Designing a minibinder against a Roadblock/LAMTOR2 domain protein

The target was a bacterial protein containing a Roadblock/LAMTOR2 domain. Its site comprised a helical face, an adjoining loop and the edge of a β-sheet. Every structure and binding effect described here came from computation, and none was measured.

Target sequence: MRARAPRSDGSTMIDTKVLEAAVHDLRSILRDGLLATDIWERSAGLSLAGFNQQPVAVALFTRITEELDSSLRDSNFPPLGRYYLLDMAGNHTVVVLNHGTLLQGMLVDNKRANLGILISVAIPRMIETIAHASAR

Starting binder, 64 residues: VKARIPGKGPVIEIELREDGSYTMRAYLEDDGSPLSDESYRIAEEVARRVAEILRRYRDELRAL

Backbone model:
Amino acid sequence: MRARAPRSDGSTMIDTKVLEAAVHDLRSILRDGLLATDIWERSAGLSLAGFNQQPVAVALFTRITEELDSSLRDSNFPPLGRYYLLDMAGNHTVVVLNHGTLLQGMLVDNKRANLGILISVAIPRMIETIAHASAR
Amino acid sequence: VKARIPGKGPVIEIELREDGSYTMRAYLEDDGSPLSDESYRIAEEVARRVAEILRRYRDELRAL
């Protein structure tokens, strides 16, 4: 007798092993320049994987990203691309990556991380790796 | 707070100043060349809206 148990719904949409691998990769690329990262479903607002997870930041950037999406749409500007970046006081950078149904935030210490490595290595690696987690 | 929003083609950079005013730059990502007059007017409207978002969340952003 064949069991058609509920294996196909939640687990095949989001592969948390892929998310954990992405967090590992990001930490190895940015080292002590990475202060925190979270990967979450934009609809739920709860982190599925991360390092030094920041639930307040997850909630904040879910709201900010939604308002950015609306503003671009209402202005007939091209939709939000793969990421946006906030240059913050205290030598901090926030990057928010748009992976589709997932968002990823990272908090970066500019004194310990190189912006070139962030843009040319870290962000592309996250895009490539996370593409495997959000397959349907 | 300085936001950079890269799109496919155009990039908008907005800096929200301490007094609540903002500045913007808009250019094509691939070579930094200026936008057409029409695209620049659209970018100005986007910048205005983004500046309002940054103002609304200013205290929360500062707390990070």
């Amino acid at each position: 007798m064949r069991a058609r148990a509920p294996r196909s719904d939640g687990s095949t949409m989001i592969d948390t092993k892929v998310l954990e691998a992405a967090v590992h990769d990001l930490r190895s690329i940015l080292r002590d320049g990475l202060l925190a990262t979270d990967i979450w479903e934009r609809s739920a607002g709860l982190s599925l994987a991360g390092f030094n997870q920041q639930p307040v930041a997850v909630a904040l950037f879910t709201r900010i990203t939604e308002e950015l999406d609306s503003s671009l749409r209402d202005s007939n500007f091209p939709p939000l691309g793969r990421y946006y970046l906030l240059d913050m006081a205290g030598n901090h950078t926030v990057v928010v990556l748009n992976h589709g149904t997932l968002l990823q935030g990272m908090l970066v210490d500019n004194k310990r991380a190189n912006l070139g490595i962030l843009i040319s290595v870290a962000i592309p690696r996250m895009i490539e790796t996370i593409a495997h987690a959000s397959a349907r | 707070v300085k936001a950079r929003i890269p799109g496919k083609g155009p990039v908008i950079e907005i800096e929200l100043r301490e007094d609540g005013s903002y500045t913007m730059r808009a250019y094509l990502e691939d070579d930094g060349s200026p936008l057409s007059d029409e695209s620049y007017r659209i970018a100005e409207e986007v910048a205005r809206r983004v500046a309002e978002i940054l103002r609304r969340y200013r205290d929360e952003l500062r707390a990070l």

In the starting model, the binder's first strand paired with target L85 and D87. Its helix ran along the target's helical face, from F77 in the adjoining loop to F61 and nearby M88. Each variant was made from the best design so far, called the parent, and compared with it.

The binder was first changed by R49Y+L61V, and a large impairment of binding was predicted. In the parent's helix, R49 had touched target S71 and hydrogen-bonded to S75, while L61 had rested against target F61, I64 and M88. The variant could not be placed reliably on the target. A shorter valine may have underfilled that hydrophobic patch, but the effects of the two mutations could not be separated.

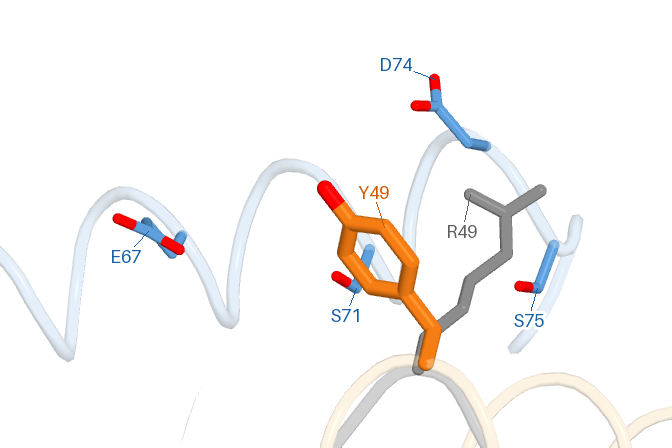
R49Y laid onto the parent's pose near target E67, S71, D74 and S75, with the old side chain gray, the new one orange and target residues blue. Dashes in these pictures mark polar contacts in a single prediction; the text goes by what most predictions agree on, which may be fewer bonds.

Following Y57W, the complex showed severely impaired binding in the model. The binder's helical Y57 had lain against target L60, R63, I64 and E67, hydrogen-bonding to E67. No dependable pose emerged for tryptophan, whose larger ring may have been hard to fit while preserving that bond.

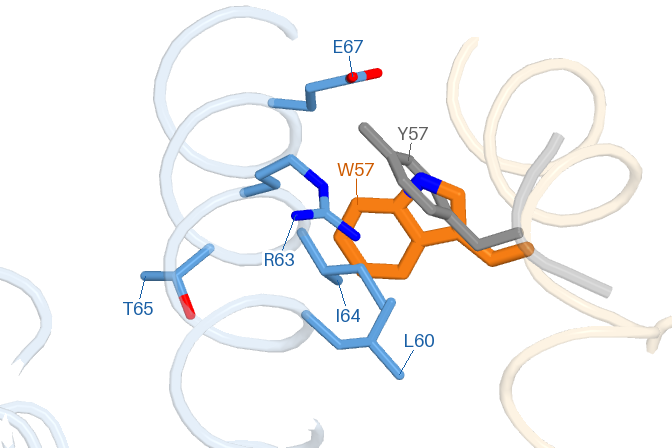
Y57W laid onto the parent's pose, with target L60, R63, I64 and E67.

Judged against the parent, the R56H+L61Q variant's predicted hold on the target was far looser. Binder R56 had formed a salt bridge with target E67, which a shorter, mostly neutral histidine would struggle to replace. Glutamine also brought a polar amide to leucine's hydrophobic patch. Either could have been costly, but the pose was too uncertain to tell.

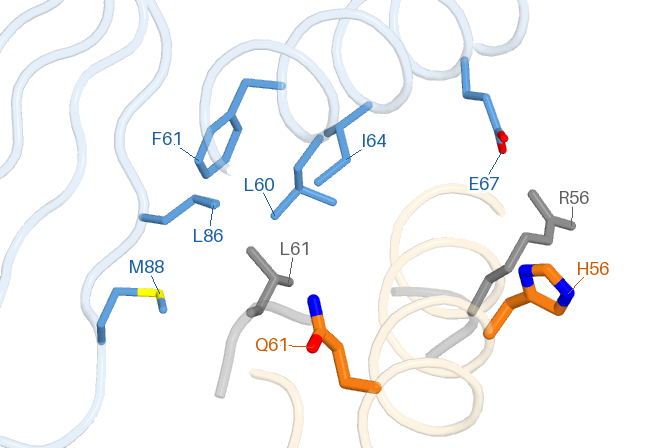
R56H+L61Q laid onto the parent's pose, with target F61, I64, E67 and M88.

The computed binding call for E60D was no change. Near the end of the binder's helix, the shorter aspartate kept glutamate's contact with target L60 but lost its salt bridge to R63. That bridge apparently contributed little, as is common for charge pairs exposed to water. The parent was kept.

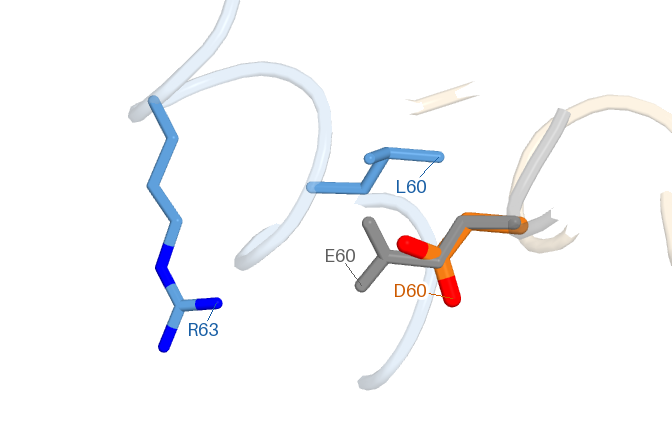
E60D beside target L60 and R63.

In this model, R49V appeared to leave the binder no better or worse at binding. Valine gave up the hydrogen bond to target S75, kept contact with S71 and added L72 and F77. Binder E45 also reached F77, while P10 and I12 lost their contacts with the target loop. These gains and losses may have cancelled, and the mutation was not retained.

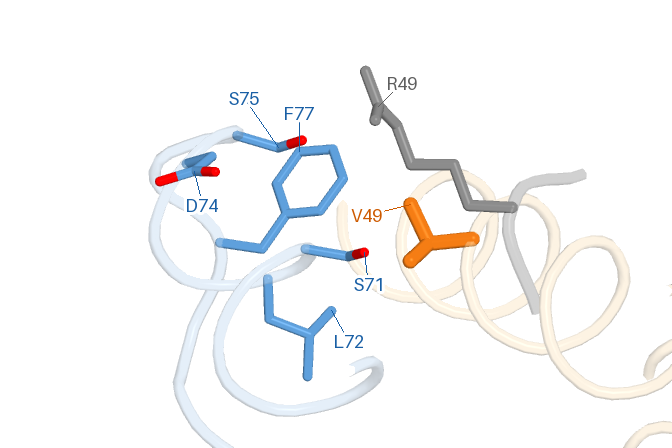
R49V among target S71, L72, S75 and F77.

Relative to the parent, A3W weakened the predicted association. Alanine, in the binder's first strand, had only grazed target L85 and L86, whereas tryptophan reached I64, L68, Y84 and L86. The added contacts did not explain the loss, although so large a ring might have strained the fit of strand and helix.

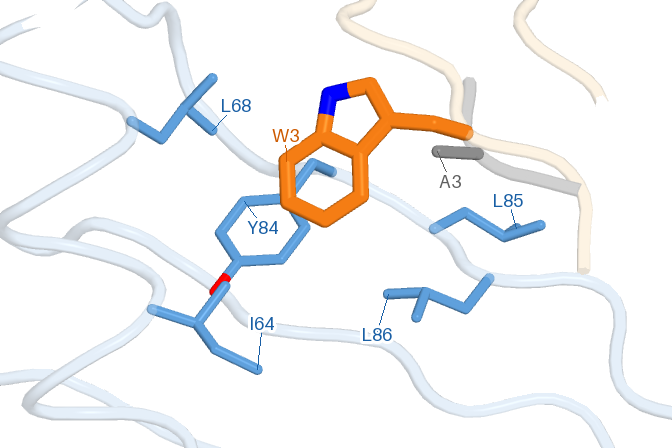
A3W with target I64, L68, Y84 and L86.

With I53Y, the predicted result was impaired binding. In the binder's helix, isoleucine had covered target E67 and L68; tyrosine hydrogen-bonded to E67 but left L68. Binder Y57 lost its hold on E67, and R49 its bond to S75. New contacts from binder P6, I42 and A43 did not compensate, suggesting that an aliphatic side chain over L68 was worth more than a rival partner for E67.

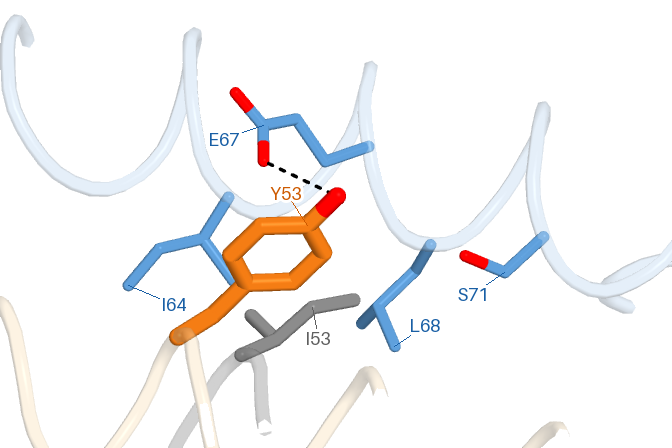
I53Y with target I64, E67, L68 and S71.

Following K8E+Y57H, the modelled complex showed improved binding. In the binder's loop, K8 had made no lasting contact, and glutamate only brushed target P78 and P79. Histidine kept tyrosine's contacts with target L60 and I64 and its hydrogen bond to E67, but no longer touched R63; binder L64 also left target L60. The smaller ring or the charge reversal could have helped, but neither was tested alone. This variant became the parent.

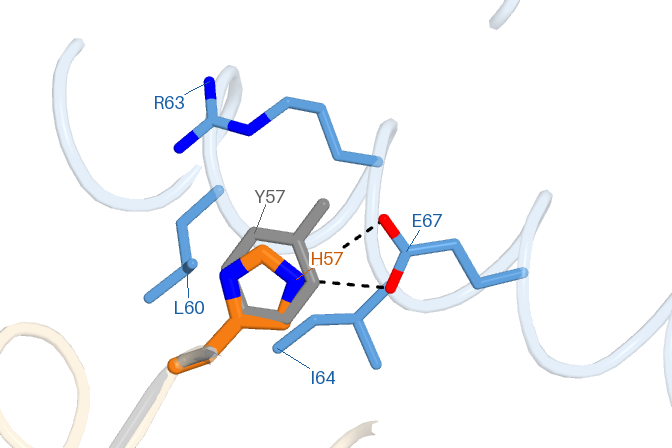
Y57H with target L60, R63, I64 and E67.

Against this new parent, the R49Q variant's computed hold was neither firmer nor looser. Here the binder's arginine had also formed a salt bridge with target D74. Glutamine lost that bridge but hydrogen-bonded to both S71 and S75. Together with R49V, this suggested that the position did not need a positive charge. R49 stayed.

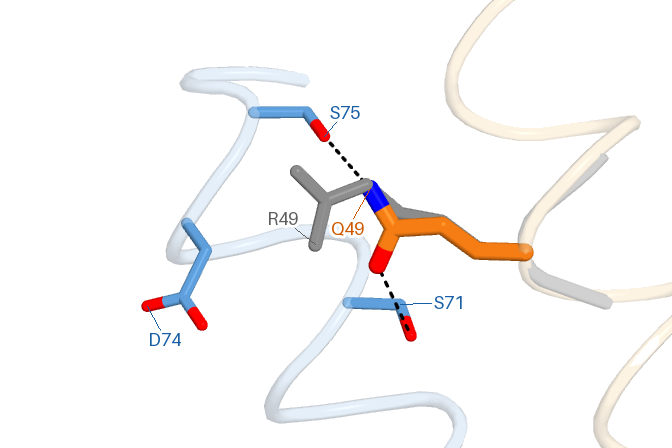
R49Q near target S71, D74 and S75.

The predicted binding call for G7T was a large gain. Glycine, in the loop after the binder's first strand, had scarcely reached target P79, whereas threonine settled against L72, F77 and P78. Binder E8 now lay against target P79 and formed a backbone hydrogen bond with it, and binder I5 met Y84, although the R49 bridge to D74 was lost. Threonine probably filled an empty hydrophobic corner and steadied a flexible loop. The mutation was carried forward.

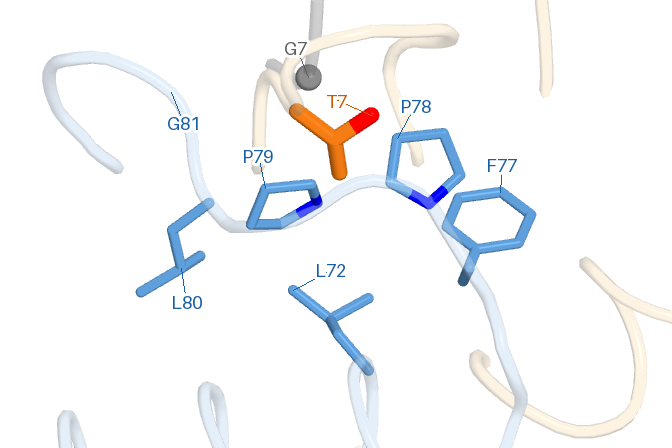
G7T with target L72, F77, P78 and P79.

In the model, R4Y appeared to leave the binder about as good at binding as before. This first-strand position exchanged a hydrogen bond to target Y83 for packing against it, while its backbone bond to L85 persisted. The trade seemed even, and R4 was kept.

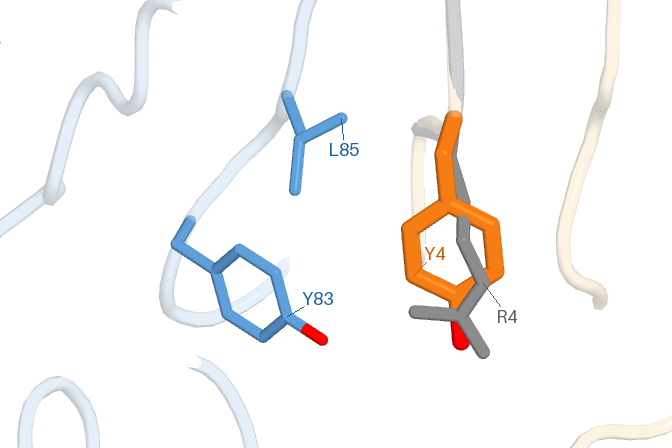
R4Y beside target Y83 and L85.

Relative to the parent, K2I did not appreciably alter the predicted association. Both residues bonded to target D87 through the backbone, a form of strand pairing that many side chains can support. Binder V1 gained a contact with target L86 without evident benefit, and the parent stood.

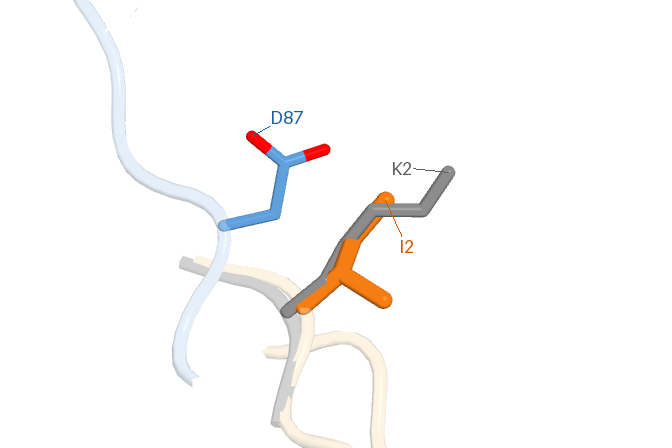
K2I beside target D87.

The binder was next changed by P10F+L61M, and a large impairment followed in the prediction. In the binder's loop, proline had rested on target F77 and P78; phenylalanine found no stable contact. Binder T7 lost its packing against L72, F77 and P78, though it bonded to the P79 backbone and binder R4 reached L85 and I119. Methionine kept leucine's contacts with target F61 and M88 and added I64. Losing the loop-shaping proline was the likelier cause, although the pairing left this unproven.

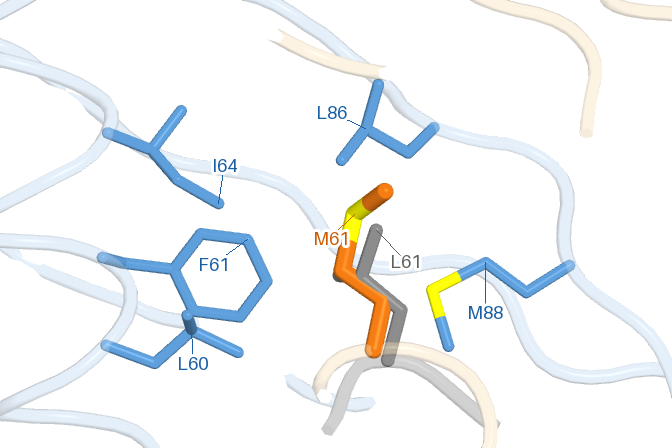
L61M with target F61, I64 and M88.

Following V1I+I12A, predicted binding was greatly impaired. At the binder's first position, either residue only skimmed target D87. In its second strand, alanine lost isoleucine's contact with target F77, and binder T7 slipped away from L72. This pointed to weakened packing around F77, though I12A was never tested separately.

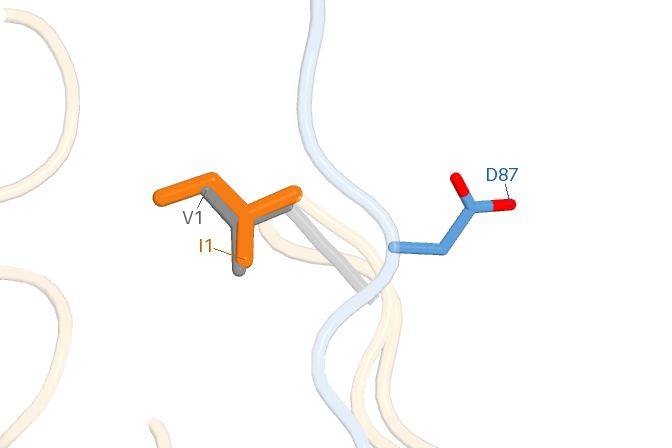
V1I beside target D87.

The L61I variant's modelled hold was about as firm as the parent's. Isoleucine kept target M88 and exchanged F61 for I64, while binder L64 gained target A57. The patch apparently accepted a differently branched hydrophobic residue of the same size. Leucine was retained.

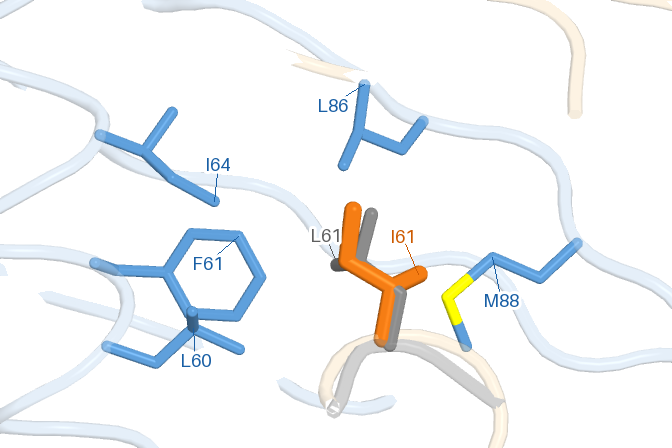
L61I with target F61, I64 and M88.

The computed binding call for R4F was no change. Like tyrosine, phenylalanine replaced arginine's hydrogen bond to target Y83 with packing and preserved the backbone bond to L85. The side chain again seemed secondary to strand pairing, and the parent was kept.

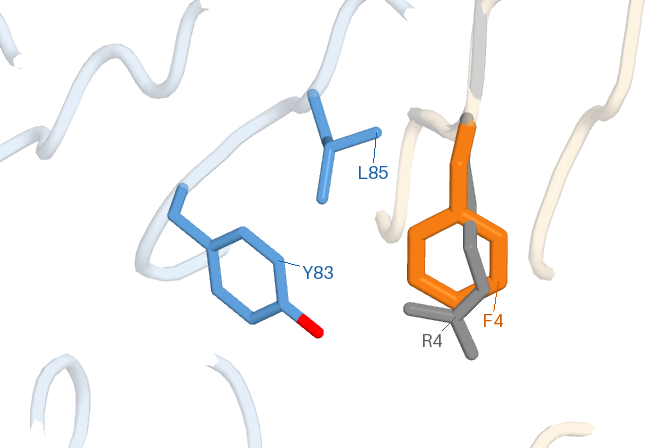
R4F beside target Y83 and L85.

The best design overall carried G7T+K8E+Y57H. It was predicted to bind far better than the starting binder, with a confidently modelled interface.

Final sequence: VKARIPTEGPVIEIELREDGSYTMRAYLEDDGSPLSDESYRIAEEVARRVAEILRRHRDELRAL

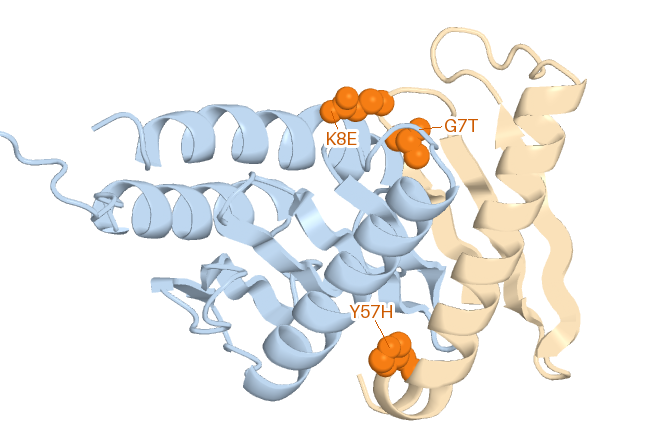
The whole final complex, with the target pale blue, the binder pale orange and the side chains changed from the start as orange spheres.

The predictions favored close packing around target L72, F77 and P78. Threonine at binder position 7 gave the clearest single gain, alongside P10, I12 and helical I42, A43 and V46. Along the target helix, they favored aliphatic V50 and I53 over L68, with R56 and H57 engaging E67, although histidine's benefit was seen only together with K8E. The patch around target M88 suited leucine or isoleucine at binder position 61. At the sheet edge, binder positions 2 and 4 supplied backbone bonds to target D87 and L85 and tolerated different side chains, while the salt bridges to target R63 and D74 appeared dispensable.

The predictions argued against tryptophan at binder positions 3 and 57 and tyrosine at 53. Less directly, since these mutations came in pairs, they discouraged replacing P10, trimming I12, giving up R56 or making position 61 smaller or polar. Overall, they favored modest side chains that filled available space while preserving the neighboring contacts.